Researcher: An arginine sits on one of the target's helices, a turn away from an oppositely charged glutamate. The protein is an antibiotic biosynthesis monooxygenase from Hyphomicrobiales, and the binder is a nanobody.

Target sequence: MSEKEHEQTGPIFAAIRRGKVKPGTAEEFAARVKAGALPAMKKMDGFKAYFLVAGAEDTIIAVSLFTNKAVAETSTQTLMPWIKENLGPLLASPTEAIDGEVIVSDTA

Starting nanobody: QVQLQESGGGLVQAGGSLRLSCAASGSISRINFMGWYRQAPGKQREFVAISGNMGTSYAGSVKGRFTISRDNAKNTVYLQMNSLEPEDTAVYYCNVDIGSTRYWGQGTQVTVSA

Here is the predicted structure of the unmutated complex.
């Protein structure tokens, strides 16, 4: 394995939040993520990637990838107050947390 | 109590420009976001633009033509609308987020004629 692979400390961890936005607010939700949450996450040690997915019927899925579970937990705790205050008003209901280790990944 | 006052709407020919303003007044603590939505007749109210502390974002339909800006000292947000098209005809609503609460203006009519 290369030196680059030794820098990874176990499986990448995904923090996934699924919910519904209020009707007509998905584009604003994405805009607030881009303006606020994403810049904050990019400053966190161990942040790897972020995907915001729009689904049918106002579904929104946020996928955040981190170097390990501990980093993911610390990062989400740090962002929770901002998310609640600034994204919460656009949500139709509380989000469901679906977190886990990434067991297959492929970056082309 | 928070009051929002939009101004700057009107009738303009296609290709023209308008500048909307929205001033927030009353018991204002911390403004997290200021933005604009619009609603055309028979359509759902839709996002136009938002200004937050770390930057701005636009709906795809207005990007490159509209510019949002803020004057934080006056608690005022602006929307510069250039290259207006008839499909931009709508009532434009200012929104201001203070804490976790969103406040709306009463709206200002923008009409773009061919």
């Amino acid at each position: 394995m290369s030196e680059k692979e030794h820098e990874q400390t176990g499986p990448i961890f995904a923090a996934i939040r699924r919910g519904k936005v209020k009707p007509g607010t998905a584009e604003e939700f994405a805009a607030r993520v881009k303006a606020g949450a994403l810049p904050a996450m990019k400053k966190m040690d161990g942040f790897k990637a972020y995907f915001l997915v729009a689904g049918a019927e106002d579904t929104i899925i946020a996928v955040s990838l981190f170097t390990n579970k501990a980093v993911a937990e610390t990062s989400t705790q740090t962002l929770m107050p901002w998310i609640k205050e600034n994204l919460g008003p656009l949500l139709a209901s509380p989000t469901e947390a679906i977190d886990g280790e990434v067991i297959v990944s492929d970056t082309a | 109590q928070v009051q929002l006052q939009e101004s700057g709407g009107g009738l303009v020919q296609a290709g023209g420009s308008l500048r909307l303003s929205c001033a927030a007044s009353g018991s204002i603590s911390r403004i997290n976001f200021m933005g604009w939505y619009r609603q055309a007749p028979g359509k759902q109210r839709e996002f136009v633009a938002i200004s937050g502390n770390m930057g701005t974002s636009y709906a795809g339909s207005v990007k490159g033509r509209f510019t949002i800006s803020r004057d934080n000292a006056k608690n005022t947000v602006y929307l510069q609308m250039n290259s207006l098209e008839p499909e931009d005809t709508a009532v434009y609503y200012c929104n201001v987020d203070i804490g976790s609460t969103r406040y709306w203006g009463q709206g200002t009519q923008v009409t773009v004629s061919a």

How do they meet?

Modeller: All structures and binding outcomes here are computed, with nothing measured at the bench. Numbering runs sequentially along each chain, without an antibody scheme. That arginine, target R32, pairs with binder D97, while target E28 pairs with binder R102 and target E85 with binder R30. The binder's framework contributes too: Y37 hydrogen-bonds to target E28, F47 lies against E27, E28 and A31, and the G60 backbone bonds to E27.

Researcher: Changes are always to the binder, and the best design so far is the reference. Take F33→W/S57→M/R102→E. F33 in CDR1 rests against target R32, W82 and N86, S57 in CDR2 against A31, and R102 in CDR3 pairs with E28.

Modeller: This is predicted to weaken binding greatly, and no reliable pose emerges. E102 would face target E28 with like charge, a plausible cause, though the bulkier residues may also matter.

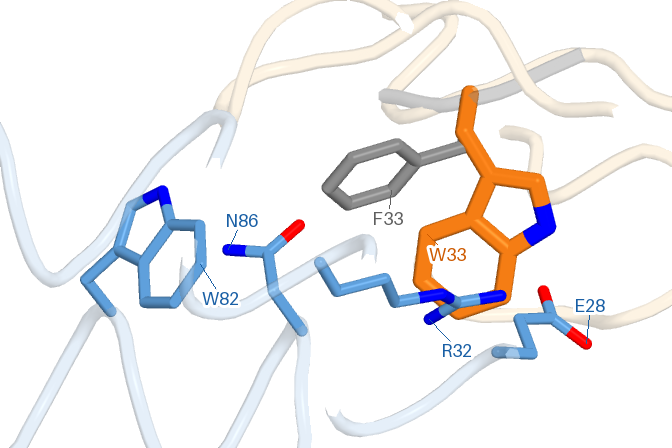
F33→W by target R32, W82 and N86, with the old side chain gray, the new orange and target residues blue. Throughout, dashed lines are the polar contacts of just the one model drawn; the text counts only contacts that most of the models share.

Researcher: What about F33→L/D97→W/S100→Y? Besides the F33 ring, it replaces the partner of target R32 and a CDR3 serine touching target E85.

Modeller: It underperforms badly in silico, with no dependable placement. Tryptophan cannot make the salt bridge, which may be part of the reason.

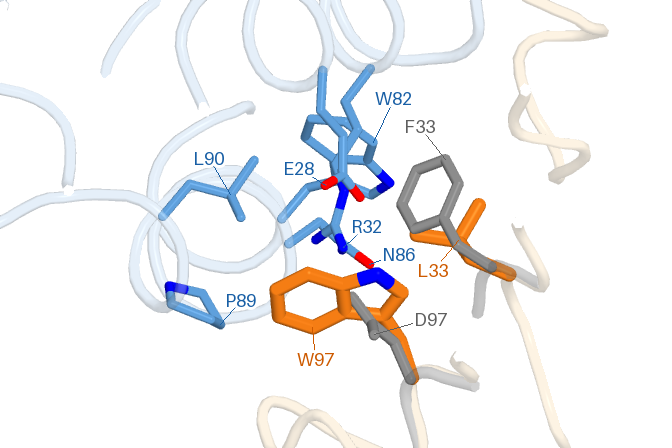
F33→L/D97→W among target R32, W82 and N86.

Researcher: In Y58→S/S100→R, the CDR2 tyrosine only grazes target E27, and the serine lies against target E85.

Modeller: The design outperforms the start in silico and becomes the reference. S58 has no stable contact, and R100 brushes target K84 and E85. Binder M54 now reaches target A40 and K43, and S57 reaches K34, while I50 leaves E28. A positive charge near E85 may help, but neither change is isolated.

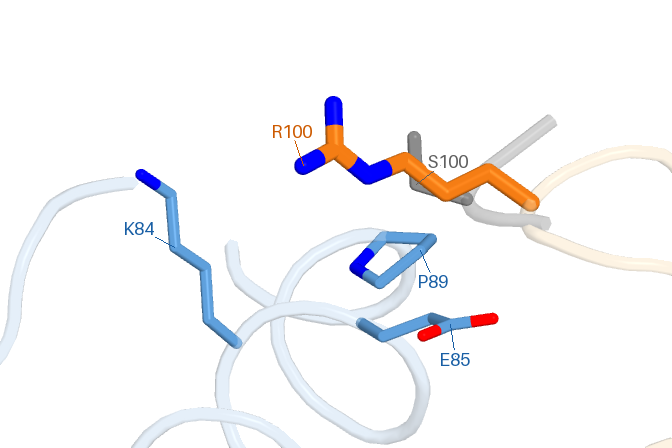
S100→R near target K84, E85 and P89.

Researcher: And N53→D/T56→L/S57→G/R102→L? In CDR2, N53 skims target A35, T56 skims K34 and A35, and S57 meets A31 and K34. R102 pairs with target E28.

Modeller: Predicted binding weakens sharply, and the placement is uncertain. Leucine cannot pair with E28, although the remodelled CDR2 could equally be responsible.

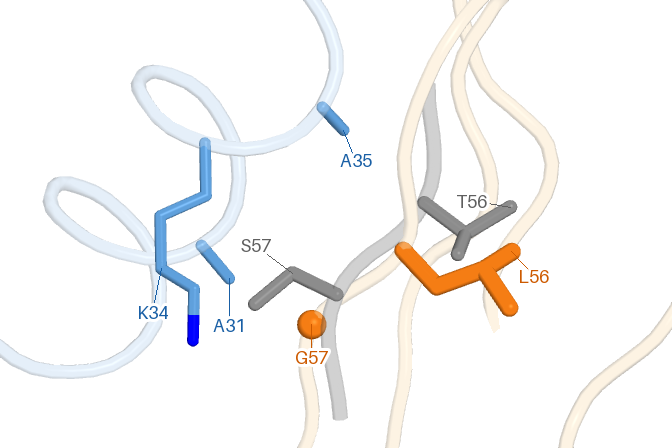
T56→L/S57→G beside target A31, K34 and A35.

Researcher: Consider F33→E/M54→S. F33 covers target R32, W82 and N86, and M54 in CDR2 lies along P39, A40 and K43.

Modeller: It underperforms by a wide margin in silico, without a trustworthy pose. Both changes remove hydrophobic surface, which a charge near target R32 apparently does not make up for.

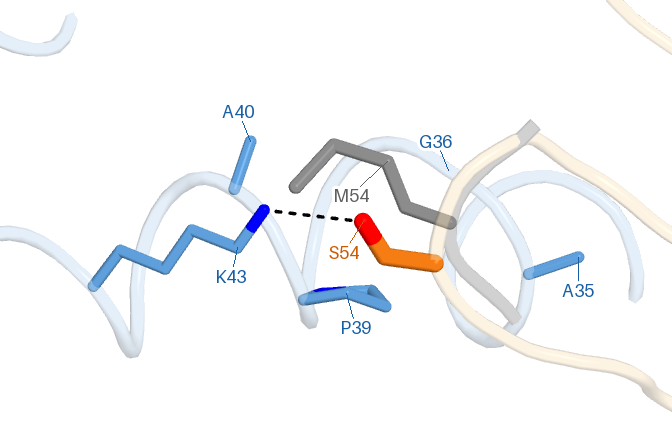
M54→S near target P39, A40 and K43.

Researcher: S57→R/R102→S replaces the serine against target A31 and K34, and the arginine paired with E28. What happens?

Modeller: A large weakening of binding is predicted, with no settled pose. The salt bridge is removed, and R57 may be crowded or repelled by target K34.

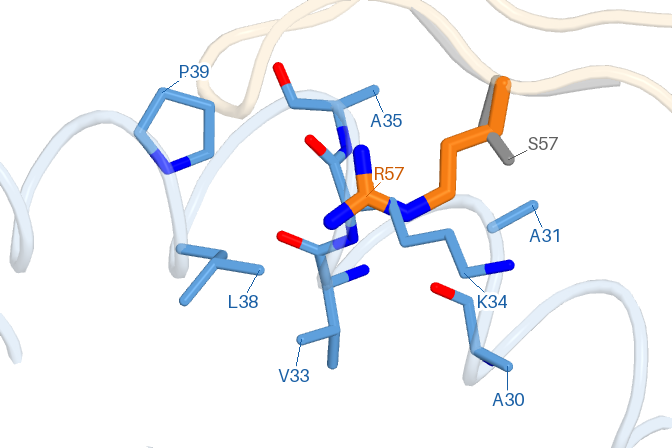
S57→R beside target A31, K34 and A35.

Researcher: How about N32→D/F33→D/R100→D? Binder N32 hydrogen-bonds to target E85 and N86, F33 meets R32, W82 and N86, and R100 grazes K84 and E85.

Modeller: In silico it underperforms severely and finds no convincing position. Acids gathered near target E85 probably repel it, and the aromatic ring is gone too.

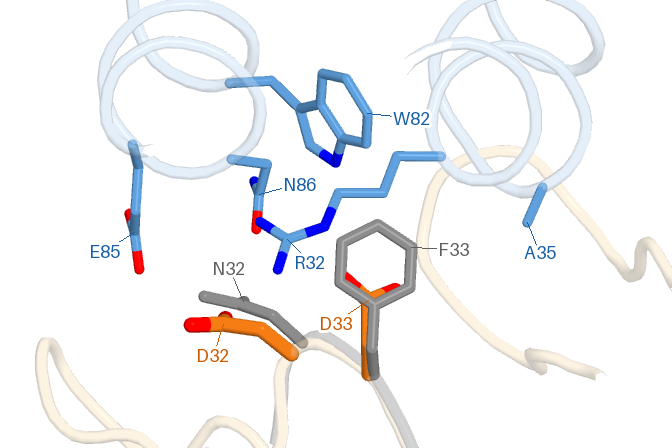
N32→D/F33→D near target R32, W82, E85 and N86.

Researcher: Take M54→R/D97→A, where M54 touches target P39, A40 and K43, and D97 pairs with R32.

Modeller: This is predicted to weaken binding heavily, leaving the pose unresolved. Alanine gives target R32 no countercharge, and R54 may bring like charge toward K43.

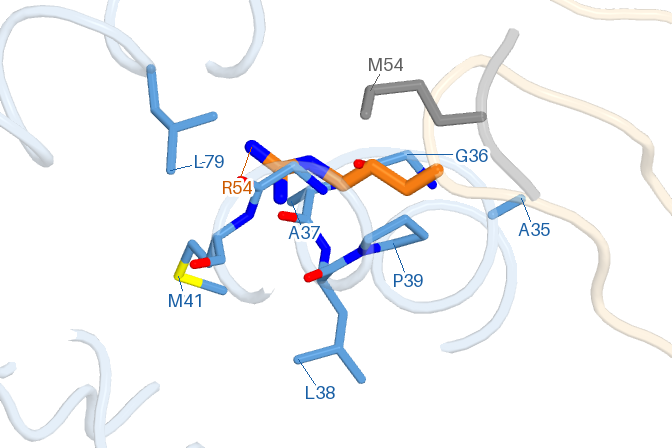
M54→R by target P39, A40 and M41.

Researcher: And M54→R/G55→A? That is the same methionine, plus a glycine whose backbone hydrogen-bonds to the backbone of target A35.

Modeller: It underperforms drastically in silico, again with no reliable pose. Since D97 is intact, these CDR2 changes suffice to do harm. R54 is a suspect, but it never appears alone.

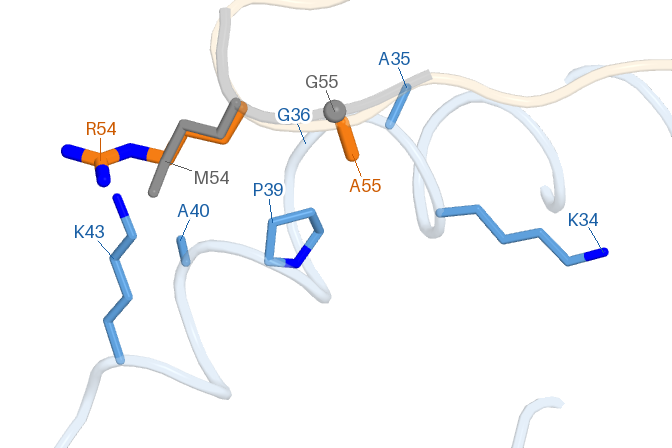
M54→R/G55→A near target A35, P39 and K43.

Researcher: F33→D/G55→L replaces the ring against target R32, W82 and N86, and that glycine bonded to A35. How does it fare?

Modeller: Binding is predicted to weaken greatly, and the nanobody has no clear placement. Aspartate probably covers that patch poorly; leucine's share is unknown.

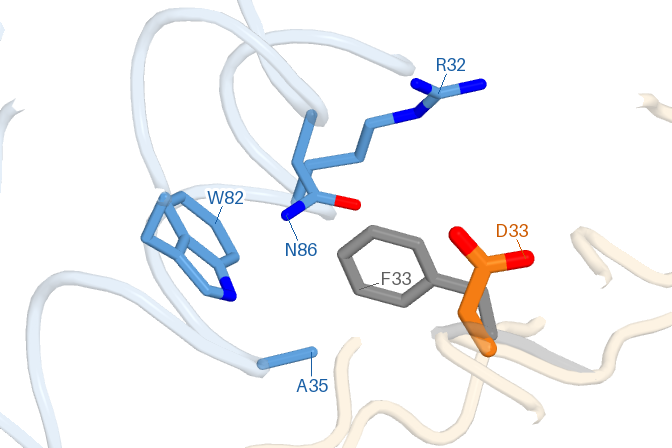
F33→D among target R32, A35, W82 and N86.

Researcher: What of F33→Y/I50→L/G55→Y/G99→A? F33 and G55 have those same contacts, I50 in CDR2 touches target A31 and R32, and G99 in CDR3 skims E85.

Modeller: The combination is predicted to strengthen binding and becomes the reference. The pose shifts. Y33 lies against target R32 and N86 and hydrogen-bonds to N86, L50 meets E28, Y55 covers A35, and A99 still skims E85. Binder Y37 gains target T25, while F47 leaves A31 and M54 leaves P39 and A40. Tyrosine plausibly suits position 33 by keeping the ring and adding a polar tip, though the credit is shared.

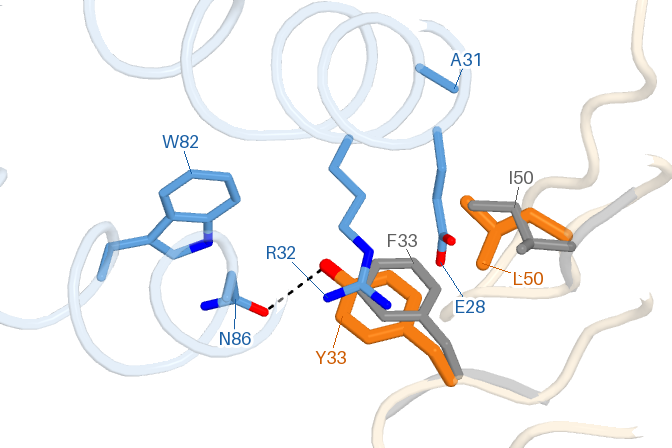
F33→Y/I50→L near target E28, R32 and N86.

Researcher: Consider Y33→F/A99→G/R100→A. Y33 touches target R32 and bonds to N86, A99 brushes E85, and R100 now forms a salt bridge with E85.

Modeller: This underperforms the reference in silico, and the pose moves. F33 touches target R32, A35, G36, W82 and N86, G99 brushes E85, and A100 contacts E85 with a backbone hydrogen bond. The broader ring contact may not repay the lost hydroxyl bond and salt bridge.

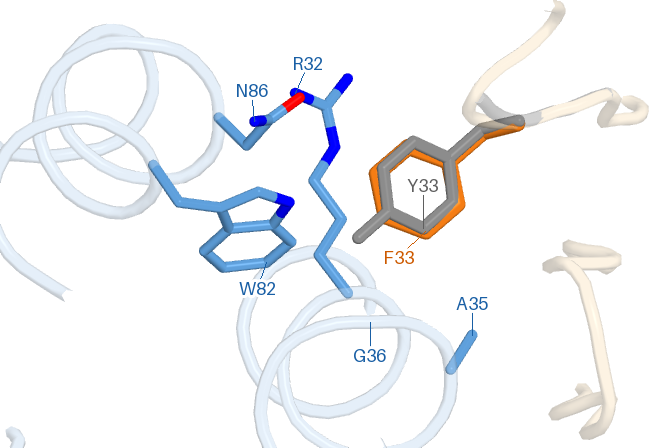
Y33→F among target R32, G36, W82 and N86.

Researcher: In G52→N/S57→A/T101→V, S57 grazes target A31, while G52 in CDR2 and T101 in CDR3 have no lasting contact.

Modeller: Predicted binding strengthens, so this is the new reference. N52 lightly touches target N86, A57 grazes A31 and A35, and V101 still has no steady partner. Binder F47 regains target A31 and Y55 adds G36, but N32 loses its bond to E85, Y37 leaves T25, and D97 nears the like-charged E28. Alanine may suit this nonpolar patch, though such faint contacts don't really explain the gain.

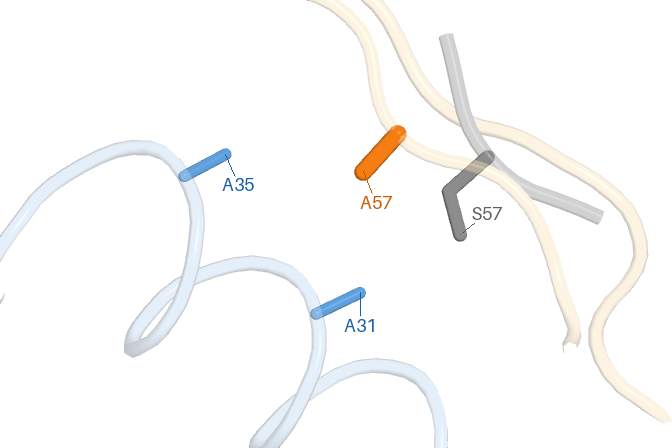
S57→A beside target A31 and A35.

Researcher: And N32→S/Y33→L? Binder N32 now just brushes target E85 and N86, while Y33 rests on R32 and bonds to N86.

Modeller: It underperforms steeply in silico. S32 has no stable contact, and L33 only skims target E28 and R32. Binder M54 and Y55 reach target W82, but R100 loses the hold it has in the reference on the K84 backbone and P89. Leucine likely cannot replace tyrosine's flat face and hydroxyl.

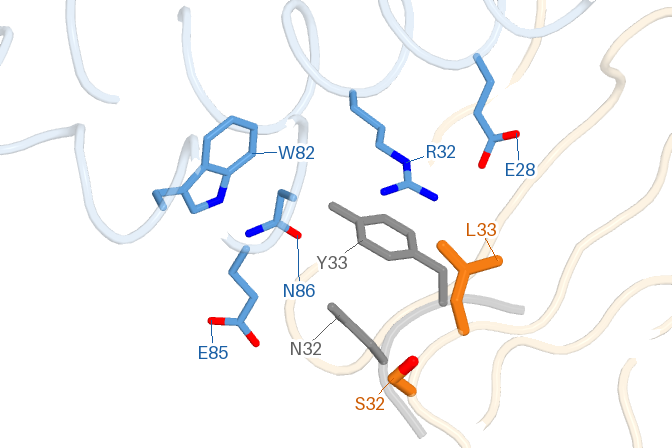
N32→S/Y33→L near target E28, R32, E85 and N86.

Researcher: What about D97→N/I98→G? D97 pairs with target R32 but sits near E28, and I98 has no steady contact.

Modeller: The pair is predicted to weaken binding greatly, with no credible pose. Neutralising D97 removes both repulsion and attraction, and the attraction may count for more. Glycine could also loosen CDR3.

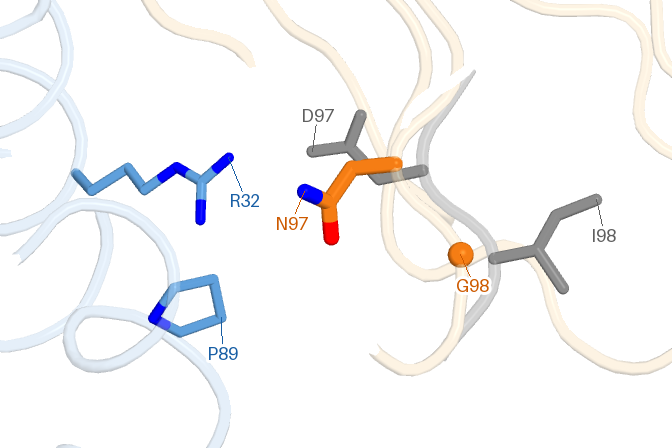
D97→N/I98→G near target R32 and P89.

Researcher: Take N32→V/Y55→F/D97→N. Binder N32 grazes target E85 and N86, Y55 covers A35 and G36, and D97 pairs with R32.

Modeller: In silico it underperforms markedly and docks differently. V32 meets target G36 and W82, F55 meets K34, and N97 hydrogen-bonds to W82 and N86. The salt bridge may have helped fix the orientation.

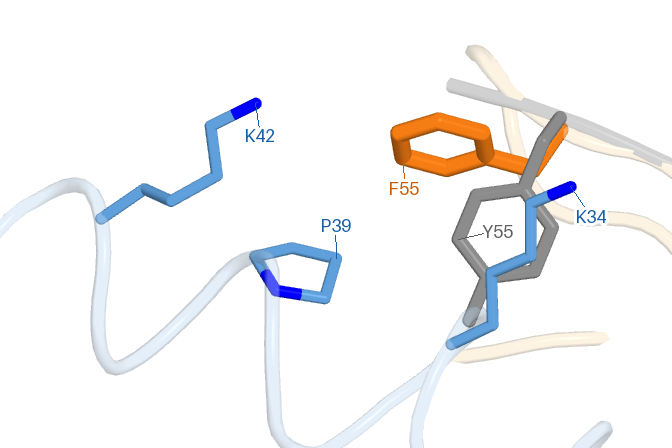
Y55→F near target K34, P39 and K42.

Researcher: How does N53→G/I98→G/R102→T fare? N53 and I98 lack steady contacts, and R102 pairs with target E28 while lying close to R32.

Modeller: Much weaker binding is predicted, and the pose is uncertain. Threonine cannot supply the charge E28 seems to favor, and the glycines may make the loops floppier.

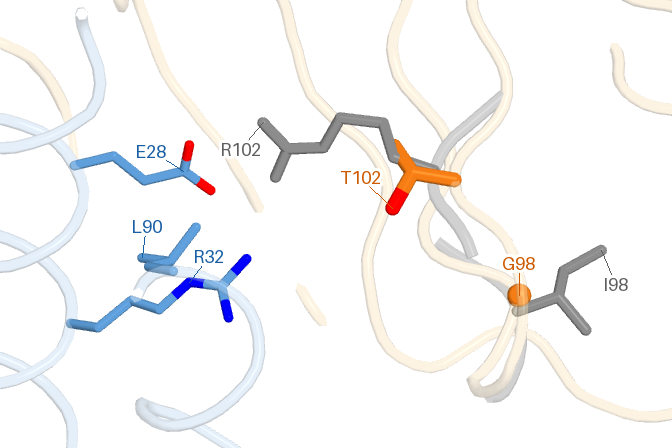
I98→G/R102→T near target E28, R32 and L90.

Researcher: And M54→T/D97→N? M54 now has no lasting contact, and D97 pairs with target R32.

Modeller: It underperforms strongly in silico, with no dependable pose. The missing charge is the likelier cause, although threonine could alter CDR2's shape.

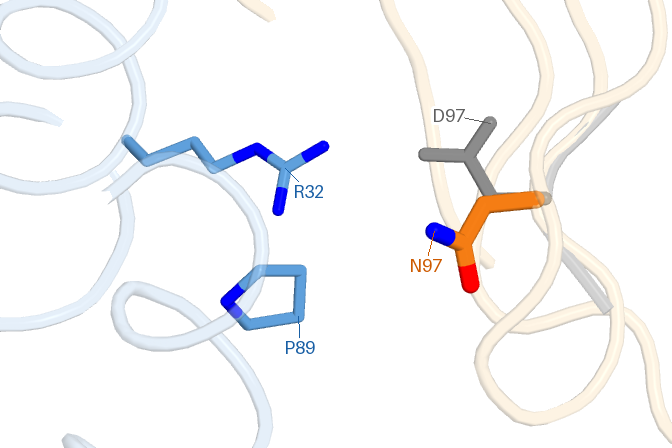
D97→N near target R32 and P89.

Researcher: Which design is best overall?

Modeller: The one carrying F33→Y/I50→L/G52→N/G55→Y/S57→A/Y58→S/G99→A/S100→R/T101→V. It far outperforms the start in silico, though confidence in its predicted interface is only moderate.

Its sequence: QVQLQESGGGLVQAGGSLRLSCAASGSISRINYMGWYRQAPGKQREFVALSNNMYTASAGSVKGRFTISRDNAKNTVYLQMNSLEPEDTAVYYCNVDIARVRYWGQGTQVTVSA

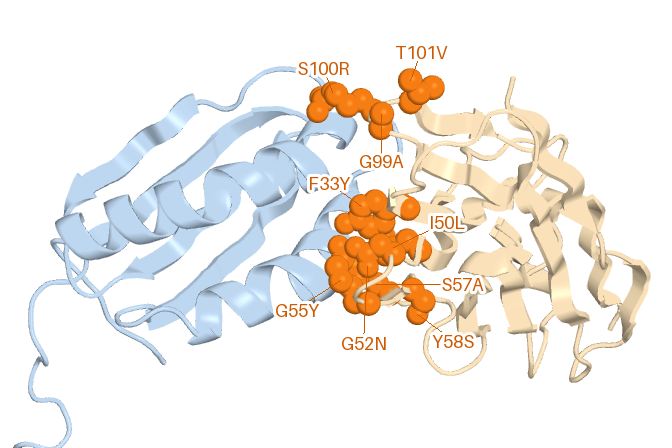
The whole final complex, with the target pale blue, the binder pale orange and side chains that differ from the start as orange spheres.

Researcher: So what does this target want from a binder?

Modeller: The predictions favor complementary charges: aspartate at binder 97 for target R32, and arginine at 102 for E28. They favor tyrosine at 33 against target R32 and N86, tyrosine at 55 over A35 and G36, a small residue at 57, and arginine at 100 near K84, E85 and P89. Binder L50 adds contact with target E28. Binder R30 at target E85, and framework Y37, F47 and G60 around E27 and E28, persist but are never varied.

The predictions disfavor removing the charge at binder 97 or 102, putting leucine or an acid at 33, clustering acids near target E85, and placing long side chains at 57 or arginine at 54. Every design combines several changes, so each preference remains an inference.